# Mutational analysis of a nanobody designed against ThiS

The starting design is a 122-residue nanobody (VHH) that cannot be placed with confidence on its target, the thiamine biosynthesis protein ThiS from Gammaproteobacteria. All structures and binding effects described here come from prediction rather than experiment.

Target sequence: MATVAQIYINGESQQLESNVTLAHLLNELGLAGKRLAVELNQEIVPRSTYAEVVLEADDRIEIVQAIGGG

Starting nanobody: QVQLVETGGGLVQAGGSLRLSCAASGNIDSPNRMGWYRQAPGKQRELVAAITNTGRTEYADSVQGRFTISRDNAKNAVYLQMNSLTPEDTAVYFCNATYYILEGTLKKYNYWGQGTQVTVSS

Backbone model:
Amino acid sequence: MATVAQIYINGESQQLESNVTLAHLLNELGLAGKRLAVELNQEIVPRSTYAEVVLEADDRIEIVQAIGGG
Amino acid sequence: QVQLVETGGGLVQAGGSLRLSCAASGNIDSPNRMGWYRQAPGKQRELVAAITNTGRTEYADSVQGRFTISRDNAKNAVYLQMNSLTPEDTAVYFCNATYYILEGTLKKYNYWGQGTQVTVSS
Repeated sequence: MATVAQIYINGESQQLESNVTLAHLLNELGLAGKRLAVELNQEIVPRSTYAEVVLEADDRIEIVQAIGGG
Repeated sequence: QVQLVETGGGLVQAGGSLRLSCAASGNIDSPNRMGWYRQAPGKQRELVAAITNTGRTEYADSVQGRFTISRDNAKNAVYLQMNSLTPEDTAVYFCNATYYILEGTLKKYNYWGQGTQVTVSS
């Protein structure tokens, strides 16, 4: 039985099964492999850790197009 | 612009089955998520089932085990097989398609069909 959690993506709520990783979410958004920056709860998430980050209820995710430099 | 065309609604006896179909047109990209919502008289629209471009499914508790959502990505179509119907399933069923586009920030676009009536008689 999947547990549904509410998360926020760029300020908009979404329902998400428990134990979904950030990498999986990005794939469902059509963003796998795209040049982007992700913040989880106001902290930058390194791309190398996307598959290890498990999303939880009330997580706030900000996704923006990455611009070079930095 | 995306248009959604729903078919398969109708009148059925309790215990019966229906299969709803919906196809998205007007945009050649596959929707990131497609699903079915329903609205009964005097109630708010509620999620019935959804399926993502990766095949992950989501069902309302009240339909779990009785309804099956599936998707044909080549046709941008979604299907809802509804078994063991009860009068409580009577509602207008709406198809939904969601697209996500990254344009500086992530933008979400939702499209809805006109709805198809499902009526389950006792």

Residues are numbered sequentially along each chain, not by an antibody scheme. Each round tests a nanobody mutation against the baseline, the best design up to that point.

Round 1. N110D, in CDR3, leaves predicted binding essentially unchanged. Asp110 adds a negative charge but makes no consistent contact with ThiS. The starting design remains the baseline.

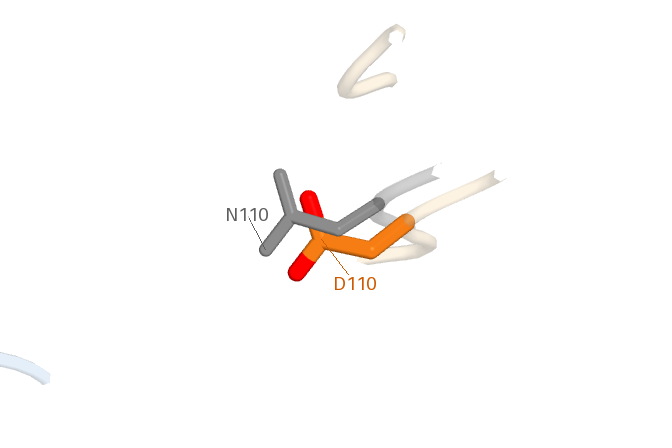
Close-up of N110D, with the old side chain gray and the new one orange; target residues, blue in the close-ups, are too distant to appear here. These views use one predicted model apiece and draw its polar contacts as dashes; the text follows the consensus of the predictions, so the two can differ.

Round 2. E103G, also in CDR3, underperforms in silico and is discarded. Glycine removes a charge and loosens the backbone, but neither design has a reliable pose, so no contact can explain the decline.

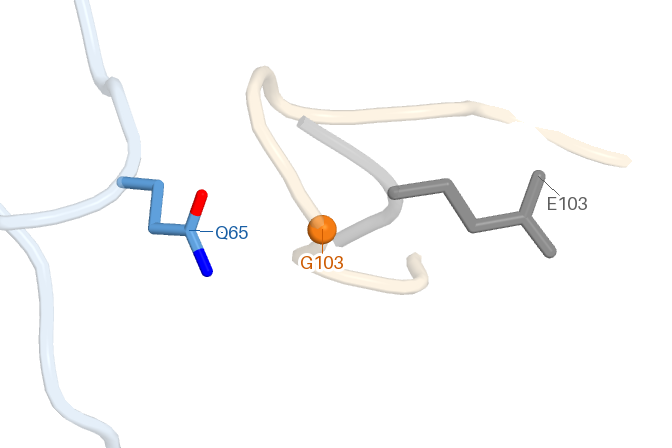
E103G, shown with target Gln65.

Round 3. With E58P in CDR2, predicted affinity increases sharply. A defined pose emerges, in which Pro58 rests against Glu17 on a target strand. The original glutamate may have been repelled by this acidic residue, whereas proline is neutral and also stiffens the backbone. This variant becomes the baseline.

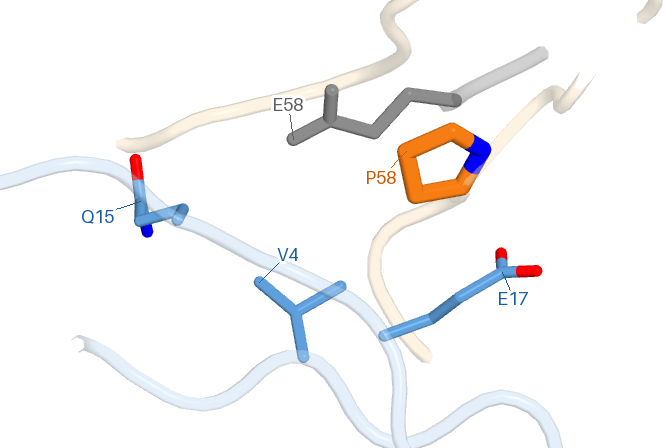
E58P, shown with target Val4, Gln15 and Glu17.

Round 4. T54V, in CDR2, yields a better predicted binder and is carried forward. Thr54 hydrogen-bonds to His24 and Glu28 of the target helix and touches Glu28; Val54 instead packs against Asn27 and Glu28. Nanobody Thr52 also loses its hydrogen bond to Glu28, and Arg56 its contact with target Val20. Valine resembles threonine in shape but lacks the hydroxyl, suggesting that nonpolar packing suits this spot better than hydrogen bonding.

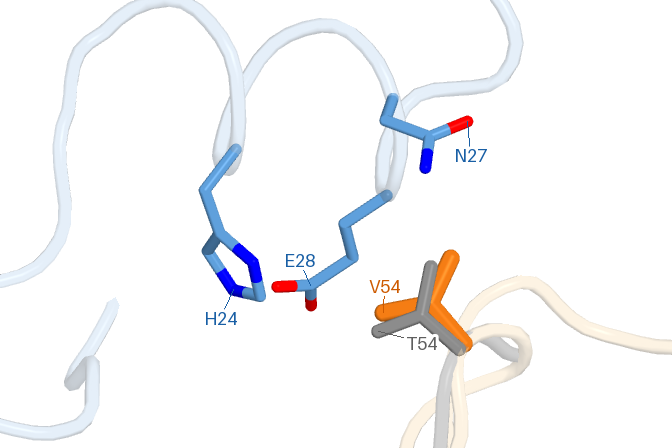
T54V, shown with target His24, Asn27 and Glu28.

Round 5. N110D, now added to E58P and T54V, improves predicted binding and joins the baseline. Neither asparagine nor aspartate engages ThiS steadily, but nanobody Tyr100 gains a contact with target Ile9. The effect is presumably indirect, perhaps through the shape of CDR3. The contrast with round 1 shows that a mutation's value can depend on its background.

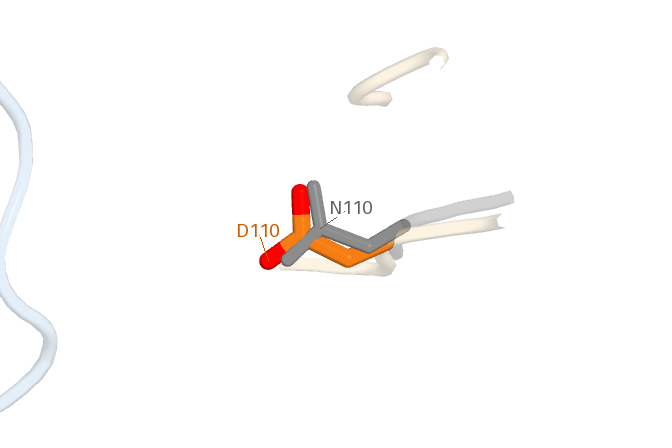
N110D, with no target residue near enough to be drawn.

Round 6. T52R, in CDR2, is far inferior by the score and is rejected. Thr52 sits against target Glu28, while the arginine variant has no dependable pose. Although its charge complements glutamate, arginine is probably too large for the space.

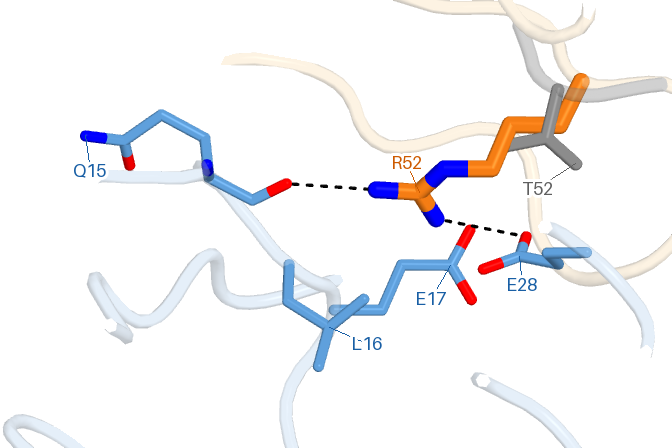
T52R, shown with target Gln15, Leu16, Glu17 and Glu28.

Round 7. L106Q, in CDR3, greatly reduces predicted binding. Leu106 lies against target Leu31 and hydrogen-bonds through its backbone to target Asn10. With glutamine, the complex can no longer be modelled confidently, plausibly because a polar amide is a poor partner for Leu31. Leucine is retained.

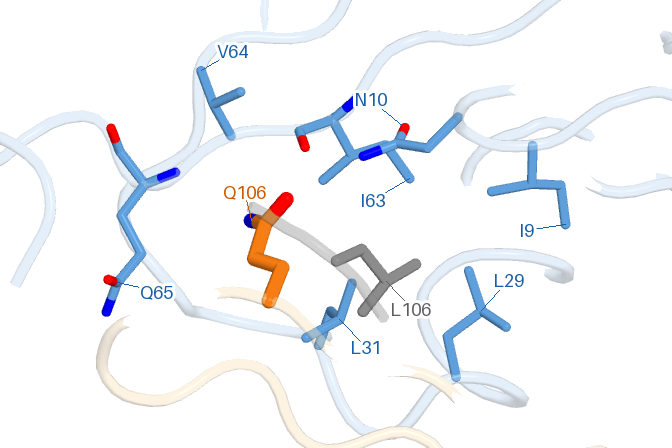
L106Q laid onto the baseline pose, with target Ile9, Asn10, Leu29, Leu31, Ile63, Val64 and Gln65.

Round 8. L106G makes a much poorer predicted binder. The pose is again uncertain. Glycine could in principle keep the backbone bond to target Asn10, but it offers no side chain to Leu31 and makes the loop more flexible. The baseline stands.

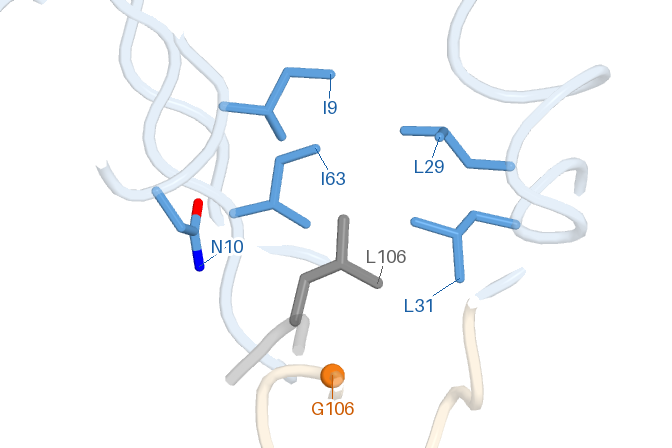
L106G laid onto the baseline pose, with target Ile9, Asn10, Leu29, Leu31 and Ile63.

Round 9. Predicted affinity decreases steeply with L102V in CDR3, which is not adopted. Leu102 packs against target Leu31 and Gln65, whereas Val102 only grazes them. Both side chains are hydrophobic, so the shorter reach of valine is the likely cause.

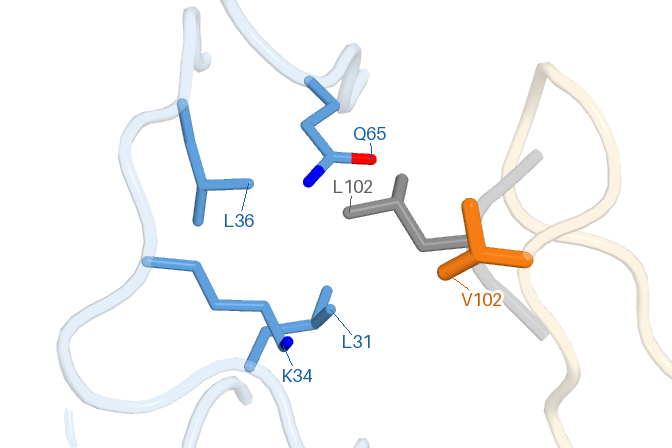
L102V, shown with target Leu31, Lys34, Leu36 and Gln65.

Round 10. L106V underperforms by a wide margin in silico and is dropped. The pose that places Leu106 against target Leu31 and Asn10 gives way to an uncertain one. Taken with the glutamine and glycine variants, this suggests that the site needs leucine's length and shape as well as its nonpolar character.

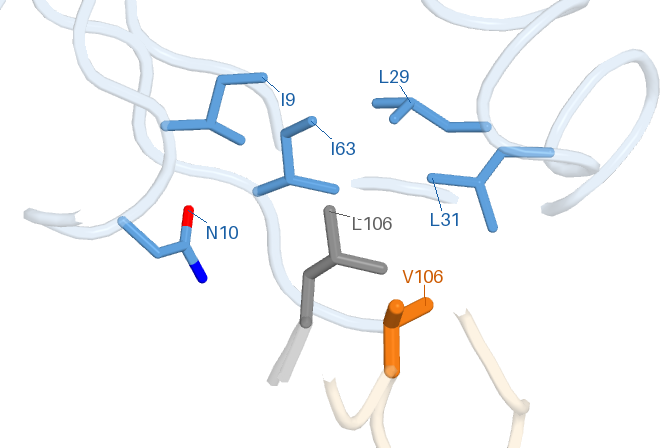
L106V laid onto the baseline pose, with target Ile9, Asn10, Leu29, Leu31 and Ile63.

Round 11. Y100F, in CDR3, strongly reduces predicted binding. Tyr100 contacts target Ile9 and Leu29 and hydrogen-bonds to Gln14. Phe100 touches Leu29 and Gln14 but loses both that bond and the Ile9 contact. Nanobody Lys108 gains a bond to Gln14, while Tyr59 and Asp61 lose their backbone-mediated bonds to target Thr3. The hydroxyl appears to position the ring and perhaps the wider interface, and tyrosine is kept.

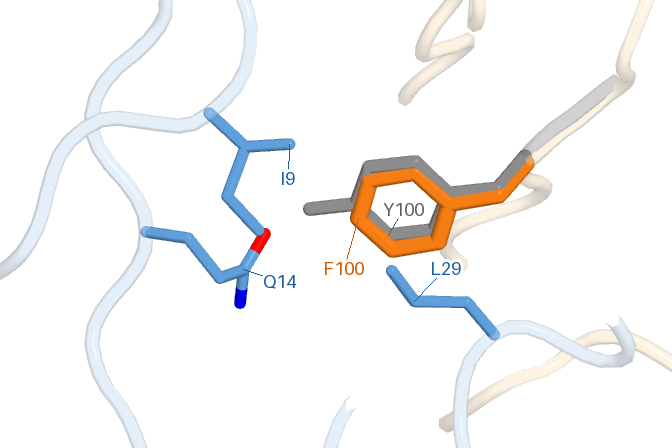
Y100F, shown with target Ile9, Gln14 and Leu29.

Round 12. N32G, in CDR1, is markedly inferior by the score and is set aside. Asn32 hydrogen-bonds to the backbone of target Glu28 and Leu29, at the end of the helix. Glycine has no side chain to do so, which may explain why no convincing pose remains.

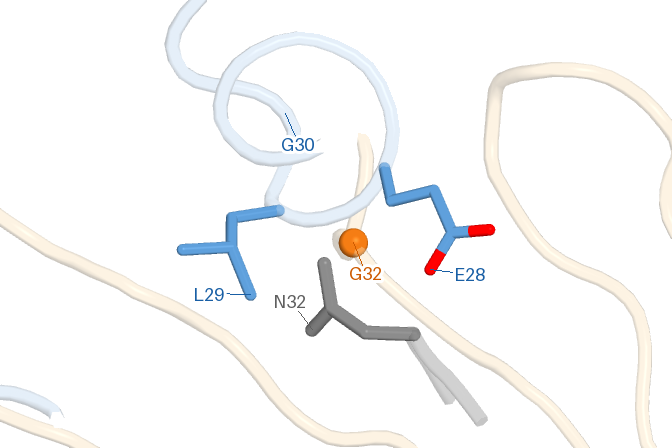
N32G, shown with target Glu28, Leu29 and Gly30.

Round 13. R56I, in CDR2, produces a far poorer predicted binder. Arg56 forms salt bridges with target Glu17 and Glu28, hydrogen-bonds to His24 and, in the current baseline, touches Val20. Isoleucine can provide none of the polar interactions, and the variant lacks a well-defined pose. Arginine stays.

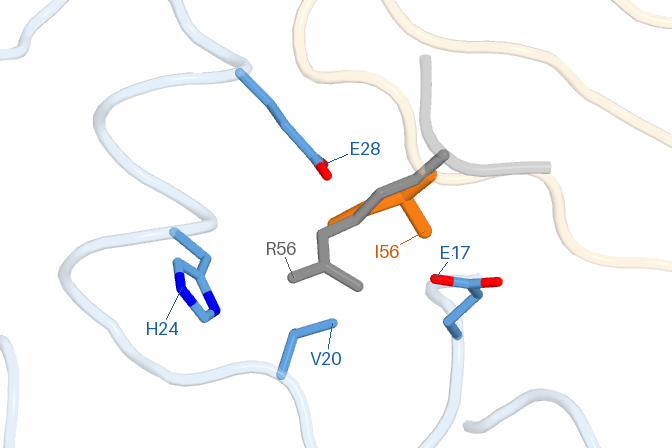
R56I laid onto the baseline pose, with target Glu17, Val20, His24 and Glu28.

Round 14. Under R56F, predicted affinity also decreases greatly. Phe56 packs against target His24, but the salt bridges are gone, as are the backbone-mediated bonds from nanobody Tyr59 and Asp61 to target Thr3. Neither hydrophobic replacement seems able to stand in for a positive charge between Glu17 and Glu28, and the baseline holds.

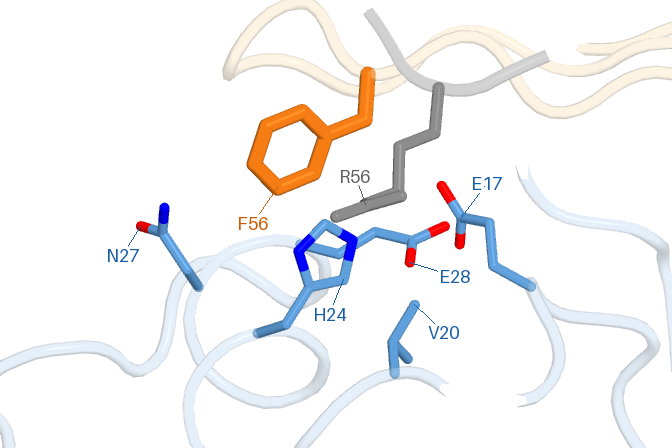
R56F, shown with target Glu17, Val20, His24, Asn27 and Glu28.

Round 15. Predicted binding is about the same with R33L in CDR1, so the baseline is kept. Arg33 packs on target Gln14 and bonds to the backbone of Gln15; Leu33 merely brushes Gln14. The backbone-mediated bonds from nanobody Tyr59 and Asp61 to target Thr3 also disappear. These losses may be offset by new interactions of nanobody Asn32, Thr52 and Gln64 with target Leu29, Glu28 and Met1, respectively.

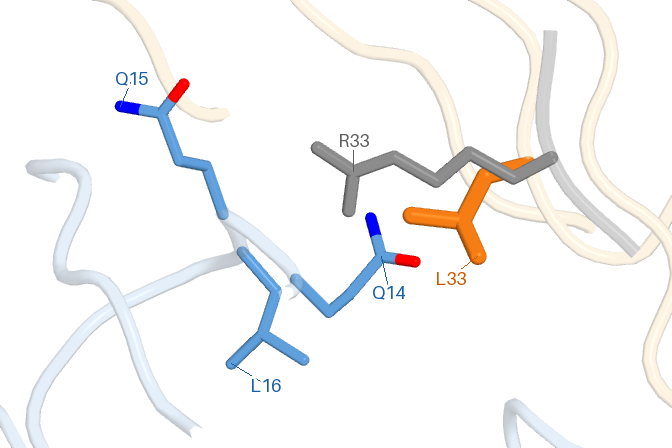
R33L, shown with target Gln14, Gln15 and Leu16.

Round 16. N32T underperforms in silico, though less severely than N32G, and is rejected. Thr32 touches target Leu29 but does not reproduce asparagine's bonds to the Glu28 and Leu29 backbone. Nanobody Asn53 also loses its bond to the Glu28 backbone. The longer amide side chain seems better suited to reaching the helix end.

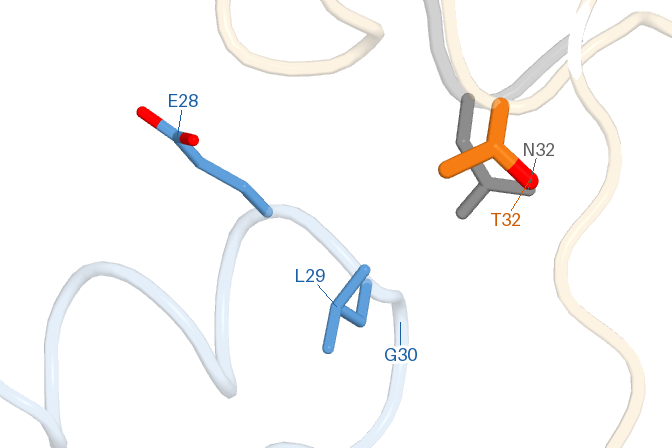
N32T, shown with target Glu28, Leu29 and Gly30.

Round 17. T52I sharply reduces predicted binding and is not carried forward. Like threonine, Ile52 contacts target Glu28, but the damage appears elsewhere: nanobody Asn53 loses its bond to the Glu28 backbone, Tyr100 its packing on Ile9, and Leu106 its backbone bond to Asn10. The extra bulk may shift the whole nanobody.

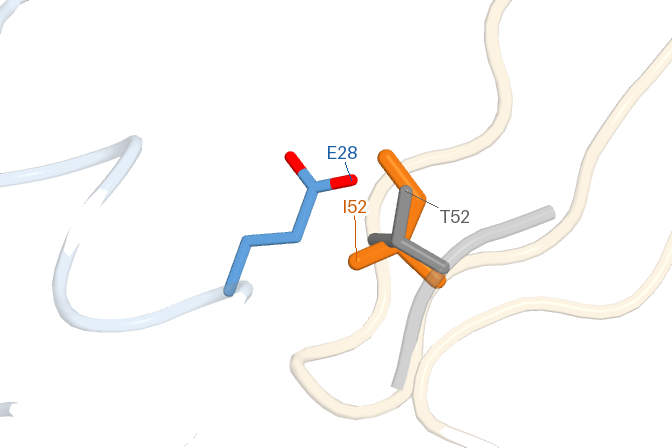
T52I, shown with target Glu28.

Round 18. T57R, in CDR2, leaves predicted affinity roughly level, and the baseline is unchanged. Threonine and arginine both make only marginal contact with target Glu17. The added positive charge forms no salt bridge, so being near an acidic residue is apparently not enough.

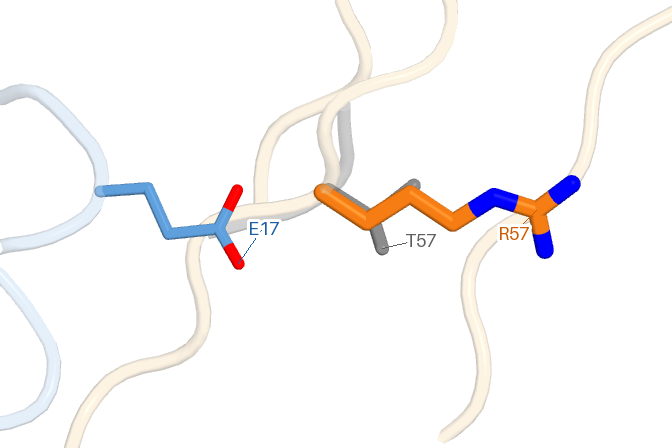
T57R, shown with target Glu17.

Round 19. T52Y is a much poorer predicted binder and is discarded. Tyr52 keeps the contact with target Glu28, and nanobody Arg56, Gln64 and Leu102 gain packing on target Glu28, Met1 and Leu36, respectively. However, Asn32 and Asn53 lose their bonds to the Glu28 backbone, and Tyr59 its bond to Thr3. All three replacements for Thr52 are larger, which points to limited room; here, added packing does not compensate.

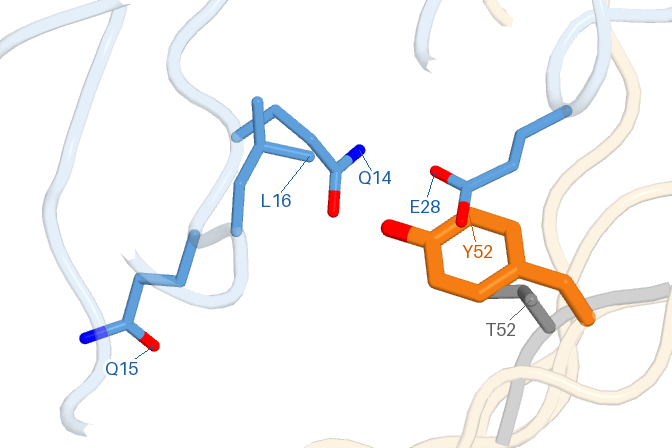
T52Y, shown with target Gln14, Gln15, Leu16 and Glu28.

The best design is that of round 5, carrying T54V, E58P and N110D. It is a far better predicted binder than the starting design, and its interface is modelled with moderate confidence.

Final nanobody: QVQLVETGGGLVQAGGSLRLSCAASGNIDSPNRMGWYRQAPGKQRELVAAITNVGRTPYADSVQGRFTISRDNAKNAVYLQMNSLTPEDTAVYFCNATYYILEGTLKKYDYWGQGTQVTVSS

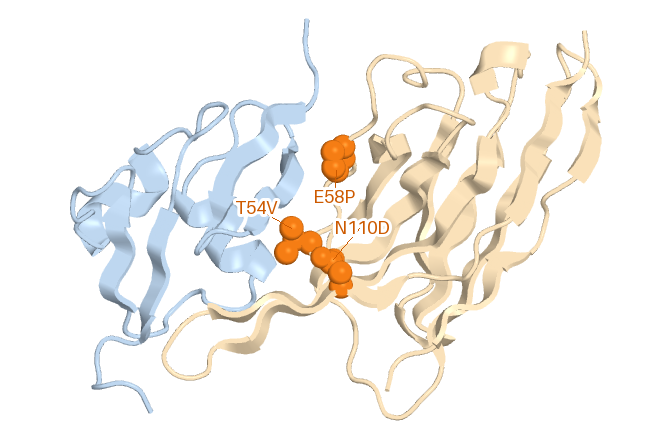
The final complex, with ThiS pale blue, the nanobody pale orange and the side chains that differ from the start as orange spheres.

Against the acidic part of ThiS, the predictions favor nanobody Arg56 bridging target Glu17 and Glu28, flanked by compact, uncharged residues: Thr52 and Val54 on Glu28, and Pro58 on Glu17. At the helix end, they favor the amide of Asn32, which joins Asn53 in bonding to the target backbone. On the hydrophobic patch formed by target Ile9, Leu29 and Leu31, they favor leucines at nanobody positions 102 and 106 and a tyrosine at 100 that also bonds to Gln14. Asp110 appears to help indirectly, and positions 33 and 57 each tolerate the one substitution tested.

The predictions disfavor glutamate at position 58, added bulk at 52, hydrophobic replacements for Arg56, shorter side chains at 32, 102 or 106, a polar amide at 106, and removal of the Tyr100 hydroxyl.